The surface this antibody Fv covers on the RNA-binding protein KhpA runs across a set of β-strands onto neighbouring helices, loops and the C-terminus. It mixes exposed aliphatic side chains with charges of both signs.

Target sequence: MDLLTFIVRELVTKPDEVSVKETNKGNTVIFELSVAPEDTGKIIGKNGKRAQAIRSIMKAKYAKSGKRVVVDILG

Starting Fv: VH: QVQLVQSGAEVKKPGASVKVSCKASGYTFTDGAMHWVRQAPGQGLEWVGWIDPKNGAAFYAQKFRGRVTMTRDTSISTAYMELSRLRSDDTAVYYCARLATVDDGKLRSYWGRGTLVTVSS VL: QAVLTQPPSVSGAPGQRVTISCTGSSSDFGADYIVHWYQQLPGTAPKLLIYGDDIRASGVPDRFSGSKSGTSASLAITGLQAEDEADYYCQSIVSSDATRVFGGGTQLTVL

Backbone model:
Amino acid sequence: MDLLTFIVRELVTKPDEVSVKETNKGNTVIFELSVAPEDTGKIIGKNGKRAQAIRSIMKAKYAKSGKRVVVDILG
Amino acid sequence: QVQLVQSGAEVKKPGASVKVSCKASGYTFTDGAMHWVRQAPGQGLEWVGWIDPKNGAAFYAQKFRGRVTMTRDTSISTAYMELSRLRSDDTAVYYCARLATVDDGKLRSYWGRGTLVTVSS
Amino acid sequence: QAVLTQPPSVSGAPGQRVTISCTGSSSDFGADYIVHWYQQLPGTAPKLLIYGDDIRASGVPDRFSGSKSGTSASLAITGLQAEDEADYYCQSIVSSDATRVFGGGTQLTVL
């Protein structure tokens, strides 16, 4: 289980509906994240702060490689 | 070949509703969000909302909340956008689109040809 | 209401370089917000040109490039050709609710 899927499954009420598509394009890693409708607010969080924290964690994972990380919530 | 085939042009009176369809082919319909984007004559692009066809979750620009409903039928790979209580300023071309996707390692977008909705009395 | 600001028009002669700016506030889009670019040729649907500030979509010539510095994104077109005459839109994601916003668009005229 990849890191983003692991984090998101712990935050949502329907972990079996979490999907992540990872794509490498040049120096960028693109994650396309989908969750159940009722869980979208949990992933975004108040004023987007939880989504921001998730992106920071993913950026930290790739920091030494120098890759840029994009997390695209809901497609 | 990915295709998004939209329903035909519509003429509506103020206060009516319109439902535009978008039939997808050439990819797995549930693999990514379907966006709806409109463009009034001579104007710029305006994002209306999106639907995740996997689970039916839909999210709308604040301007359209309460008037727009996005649905899909996975058995026929078709997304729908319904806009109610139409006004003359809803006159626009309505596009369905996959705004940005990675398809077999290639970064692309796919757009329908658009559906002209004309609202006039 | 989140806004991406673009100049309404730019122009250039064949062979020249033009740039199109796109600016959004970090309060609306986040400090590290990402900008995508779309090209719309006359009478056609838009198409993705640049993803994630600087990644060219498949089939886009390398004379199109994107960059971002601080709060301002830029699309550059070098070796300007008549076929580049189009409308160009930036697009980003609102940080608070993941909704999308297009810029107002820039009409490029090739002189």

All structures and binding outcomes here are computational estimates, and none has been measured. Numbering is sequential along each chain. Each round edits the parent sequence, meaning the best design so far.

## Round 1: CDR-H2 and CDR-L1

With heavy-chain Ala57Lys + light-chain Asp32Asn, predicted binding comes out weaker than for the parent sequence. In the parent, Ala57 rests against target Pro37 and Asp32 forms a salt bridge with target Lys59. The variant cannot be placed reliably, so crowding at the proline and loss of the charge pair are only plausible explanations.

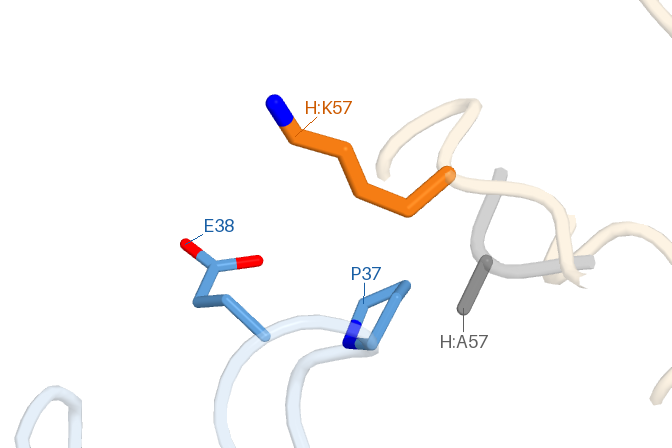
Heavy-chain Ala57Lys near target Pro37 and Glu38, with the old side chain gray, the new one orange and target residues blue. Only one of the repeated predictions is pictured each time, with dashes for its possible hydrogen bonds; the description keeps to bonds found in a majority of the models.

## Round 2: CDR-L2 and CDR-L3

Light-chain Asp53Lys + Ser96Glu appears detrimental to predicted binding. The parent's Asp53 pairs with target Arg68, while Ser96 lies against target Asn47. A lysine facing arginine could be repulsive, but the variant's pose is uncertain and neither edit is tested alone.

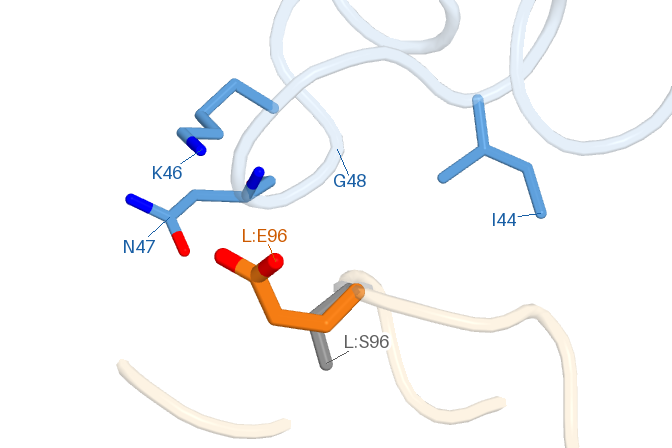
Light-chain Ser96Glu, laid onto the parent's pose, near target Ile44, Lys46, Asn47 and Gly48.

## Round 3: CDR-H2 and CDR-L1

The predicted effect of heavy-chain Ala57Gly + light-chain Tyr33Glu on binding is an improvement. Tyr33 has no stable partner, whereas glutamate forms a salt bridge with Arg55 on a target helix, a likely source of the gain. Gly57 only grazes target Pro37. Elsewhere, light-chain Tyr51 gains a hydrogen bond to target Asp72, and heavy-chain Asn55 loses one to the target backbone. Both edits are carried forward.

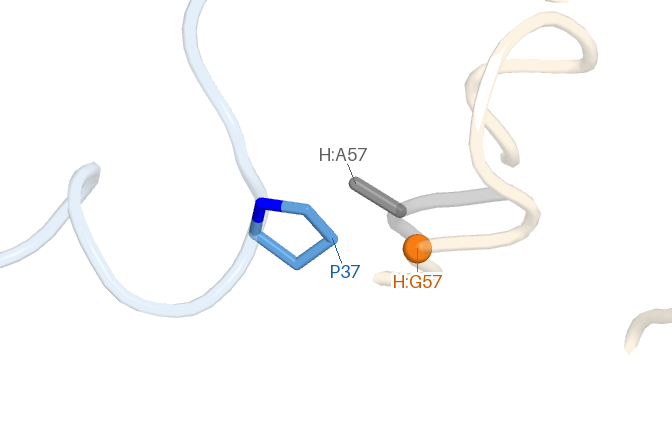
Heavy-chain Ala57Gly beside target Pro37.

## Round 4: CDR-H2 and CDR-L1

Relative to the parent sequence, heavy-chain Ala58Pro + light-chain Glu33Phe + light-chain Ile34Glu seems to disfavor complex formation in the model. Phe33 gives up the bridge to target Arg55, and Glu34 keeps little of isoleucine's hydrophobic contact with target Val70. Either loss could matter, as could a backbone constraint from Pro58, which makes no lasting contact itself.

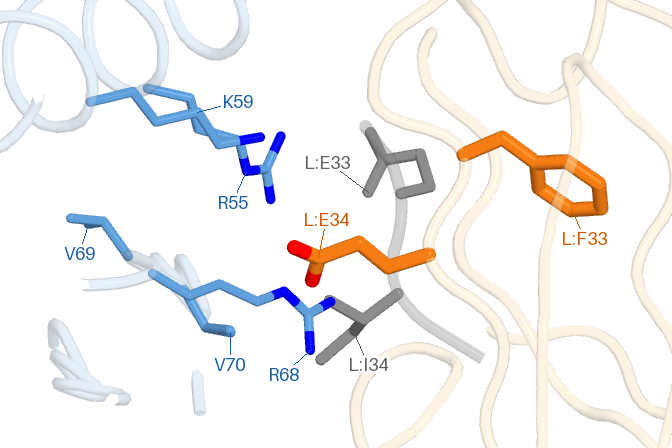
Light-chain Glu33Phe + Ile34Glu near target Arg55, Lys59, Arg68 and Val70.

## Round 5: CDR-L3

For binding to the target, light-chain Val94Asp + Ser95Ile + Arg100Lys is predicted to be beneficial. Where serine only skims the surface, Ile95 settles against target Ile44, Asn47 and Gly48. Lys100 loses arginine's salt bridge to target Asp72 but keeps a hydrogen bond to the backbone of target Ile73, and position 94 stays unengaged. The added nonpolar packing may outweigh the lost bridge, though the edits are not separated. All three are kept.

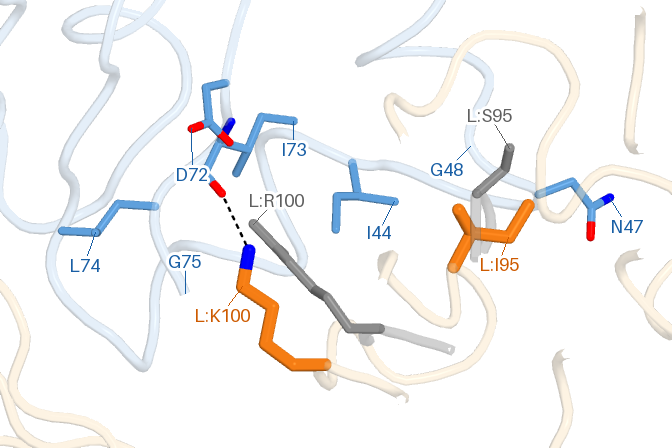
Light-chain Ser95Ile + Arg100Lys with target Ile44, Asn47, Gly48 and Asp72 through Gly75.

## Round 6: CDR-H3 and the light-chain framework

According to the prediction, heavy-chain Gly105Asp + light-chain Tyr51Asn makes the binder much worse at holding the target. In the parent, Tyr51 lies across target Ile30 and Asp72, hydrogen-bonding to the latter, and Gly105 brushes target Thr23 and Lys25. Asparagine may be too short to replace the ring, and aspartate may strain the loop, but there is no reliable pose to check.

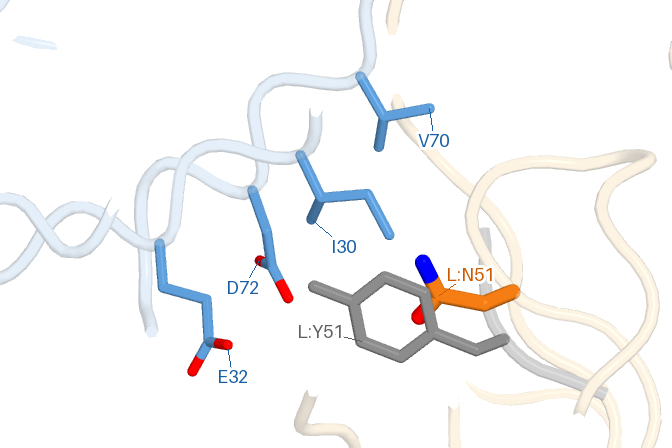
Light-chain Tyr51Asn near target Ile30, Glu32, Val70 and Asp72.

## Round 7: CDR-L1

With light-chain Ile34Leu, computed binding comes out weaker. Leucine still contacts target Val70 and Asp72, but hydrogen bonds disappear from heavy-chain Thr101 and Val102 to target Glu32, and from light-chain Lys100 to target Ile73. This suggests that isoleucine's β-branched shape helps seat the wider interface.

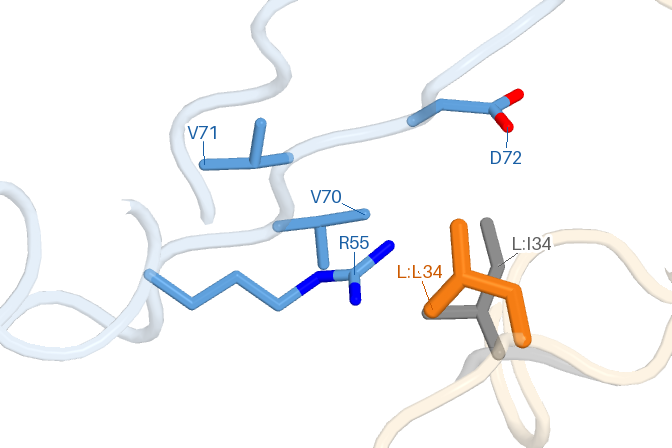
Light-chain Ile34Leu with target Arg55, Val70, Val71 and Asp72.

## Round 8: CDR-H2

Heavy-chain Ala58Leu appears detrimental to modelled binding. Alanine's glancing contact with target Pro37 goes, and leucine finds no replacement. Heavy-chain Trp50 also comes away from target Pro37 and Gly75, a loss that new contacts from heavy-chain Asn55 and Phe59 apparently fail to repay.

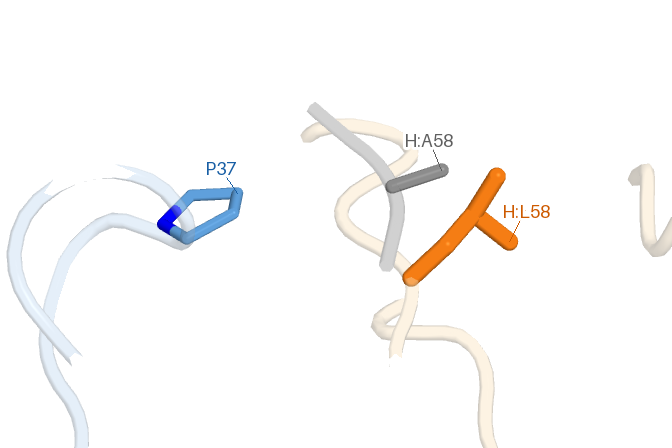
Heavy-chain Ala58Leu near target Pro37.

## Round 9: CDR-H3

The computed effect of heavy-chain Leu107Pro on binding is an improvement. Proline gives up leucine's contacts with target Lys25 and Ile30, and a few other contacts fall away, while light-chain Ala98 now meets target Ile44. The contacts do not readily explain the gain, although proline might stiffen the loop in a useful shape. The edit joins the parent sequence.

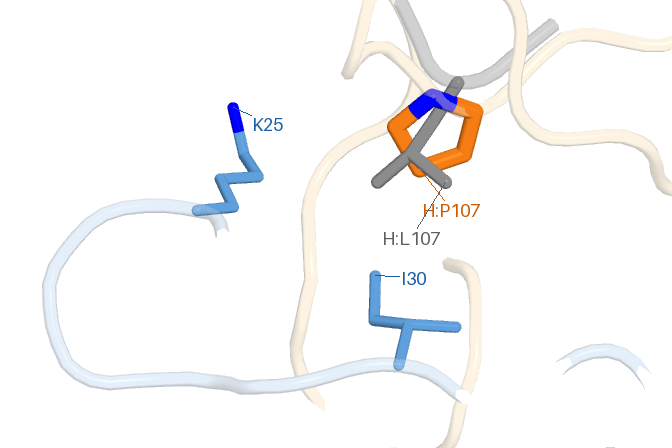
Heavy-chain Leu107Pro near target Lys25 and Ile30.

## Round 10: CDR-H2 and CDR-L3

Relative to the parent sequence, heavy-chain Ala58Ile + light-chain Ile93Val seems to leave predicted complex formation about the same. Position 58 remains at the fringe of target Pro37, and the shorter Val93 retains only a light touch on target Ile44. That trimming looks tolerable in this pairing, but neither edit is kept.

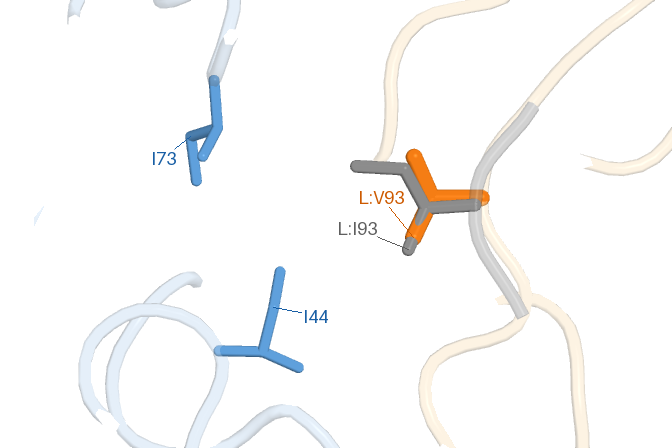
Light-chain Ile93Val near target Ile44 and Ile73.

## Round 11: CDR-L1

For binding, light-chain Glu33Ile + Ile34Phe is predicted to be very harmful. Ile33 cannot form the salt bridge with target Arg55. Phe34 keeps contact with target Val70 but exchanges Asp72 for Arg55 and Val71. The ring's wider reach seems not to replace the charge pair, and its bulk may carry a cost of its own.

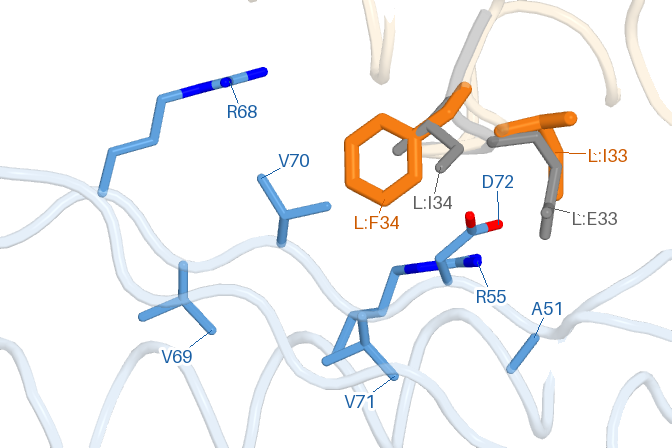
Light-chain Glu33Ile + Ile34Phe with target Arg55, Val70, Val71 and Asp72.

## Round 12: CDR-L1 and CDR-L3

According to the prediction, light-chain Glu33Phe + Ile95Val + Lys100Arg leaves the binder far less able to hold the target. Val95 and Arg100 preserve their predecessors' contacts, so suspicion falls on Phe33, which loses target Arg55. Light-chain Asp32 picks up that arginine, but light-chain Ile34 leaves target Val70 and Asp72, and light-chain Ile93 leaves target Ile44.

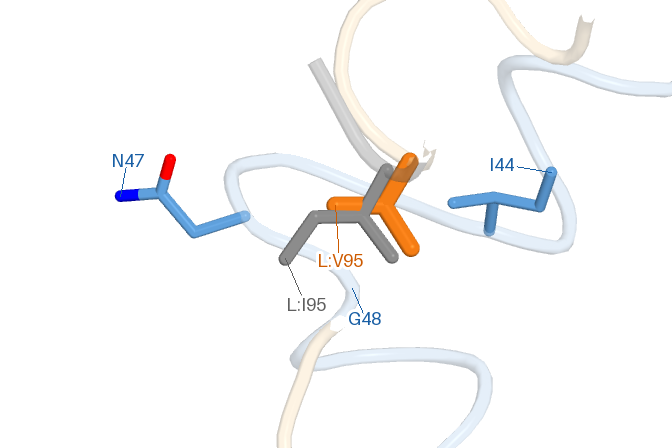
Light-chain Ile95Val beside target Ile44, Asn47 and Gly48.

## Round 13: CDR-L1

With light-chain Glu33Tyr, predicted binding comes out weaker. The restored tyrosine lies against target Gly48 and Ala51, but the bridge to target Arg55 is gone. This reversion isolates position 33 and supports the inference that charge pairing is worth more here than aromatic packing.

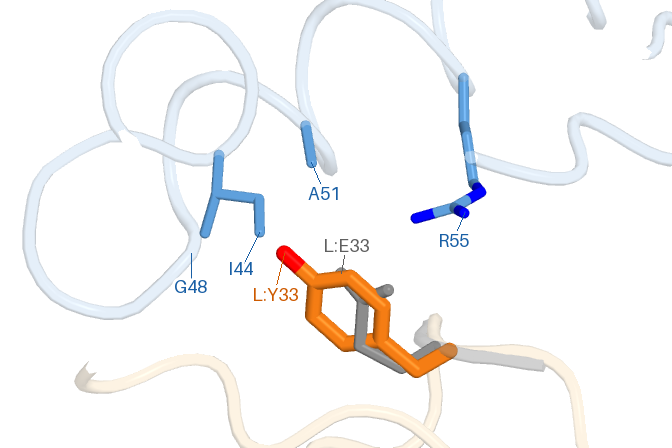
Light-chain Glu33Tyr with target Ile44, Gly48, Ala51 and Arg55.

## Round 14: CDR-L3

Light-chain Ile93Ser + Lys100Met appears strongly detrimental to computed binding. Serine loses the hydrophobic contact with target Ile44. Methionine leans on target Leu74, but its side chain cannot donate lysine's hydrogen bond to the backbone of target Ile73. Both losses probably count, in unknown proportion.

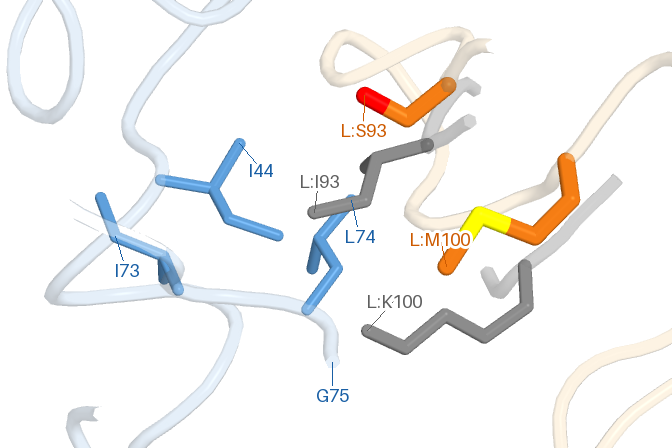
Light-chain Ile93Ser + Lys100Met near target Ile44, Ile73, Leu74 and Gly75.

## Round 15: CDR-L1

The predicted effect of light-chain Asp28Lys on binding, judged against the parent sequence, is an improvement. Neither residue makes a persistent target contact, so the contacts leave this unexplained. Loop shape or longer-range electrostatics could be involved. The edit is kept.

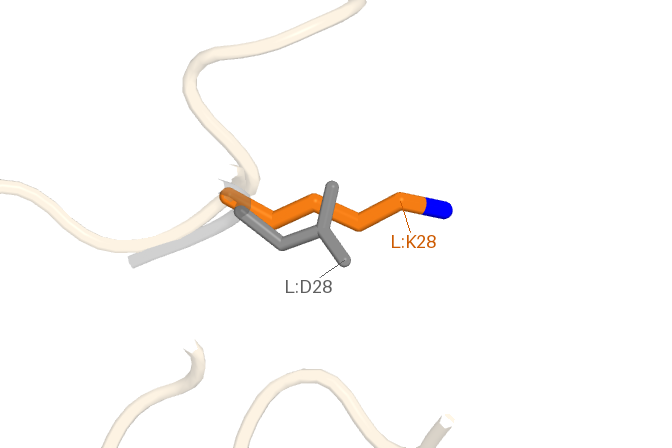
Light-chain Asp28Lys, with no target residue close enough to draw.

## What the predictions favor

The best design overall combines heavy-chain Ala57Gly + Leu107Pro with light-chain Asp28Lys + Tyr33Glu + Val94Asp + Ser95Ile + Arg100Lys. Its interface is modelled with confidence, and its predicted binding is far better than that of the starting Fv.

Final Fv: VH: QVQLVQSGAEVKKPGASVKVSCKASGYTFTDGAMHWVRQAPGQGLEWVGWIDPKNGGAFYAQKFRGRVTMTRDTSISTAYMELSRLRSDDTAVYYCARLATVDDGKPRSYWGRGTLVTVSS VL: QAVLTQPPSVSGAPGQRVTISCTGSSSKFGADEIVHWYQQLPGTAPKLLIYGDDIRASGVPDRFSGSKSGTSASLAITGLQAEDEADYYCQSIDISDATKVFGGGTQLTVL

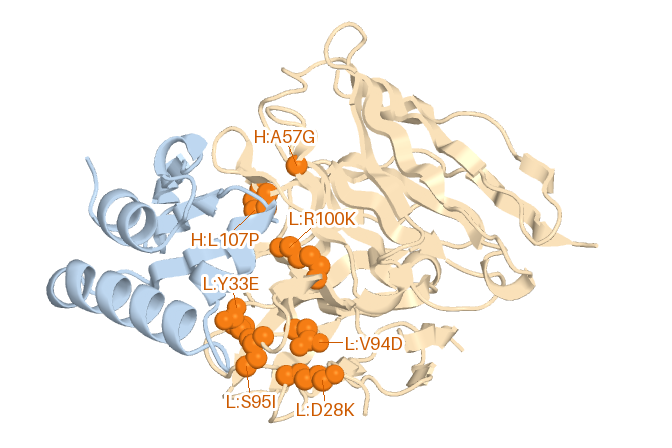
The final complex, with the target pale blue, the binder pale orange and side chains that differ from the start as orange spheres.

The predictions favor acidic light-chain residues opposite KhpA's basic side chains. Glu33 against target Arg55 is the best supported, accompanied by Asp32 against target Lys59 and by Asp53 and Asp54 against target Arg68. On the target's strands, they favor light-chain Ile34 over Val70, Tyr51 over Ile30 and Asp72, and a hydrogen-bond donor at position 100 for the Ile73 backbone. Target Ile44 is well served by branched aliphatic residues at light-chain positions 93 and 95.

In the heavy chain, Trp50 covers target Pro37 and Gly75, while Val102 and Gly105 make backbone hydrogen bonds to the target's strands. Proline is preferred to leucine at heavy-chain 107, and lysine to aspartate at light-chain 28, though neither preferred residue holds a direct contact.

The single edits argue against tyrosine at light-chain 33 and leucine at light-chain 34 or heavy-chain 58. Less decisively, the combined edits warn against removing the light chain's paired acidic charges, shrinking its Tyr51, or giving up the hydrophobic side chain at 93 together with the donor at 100.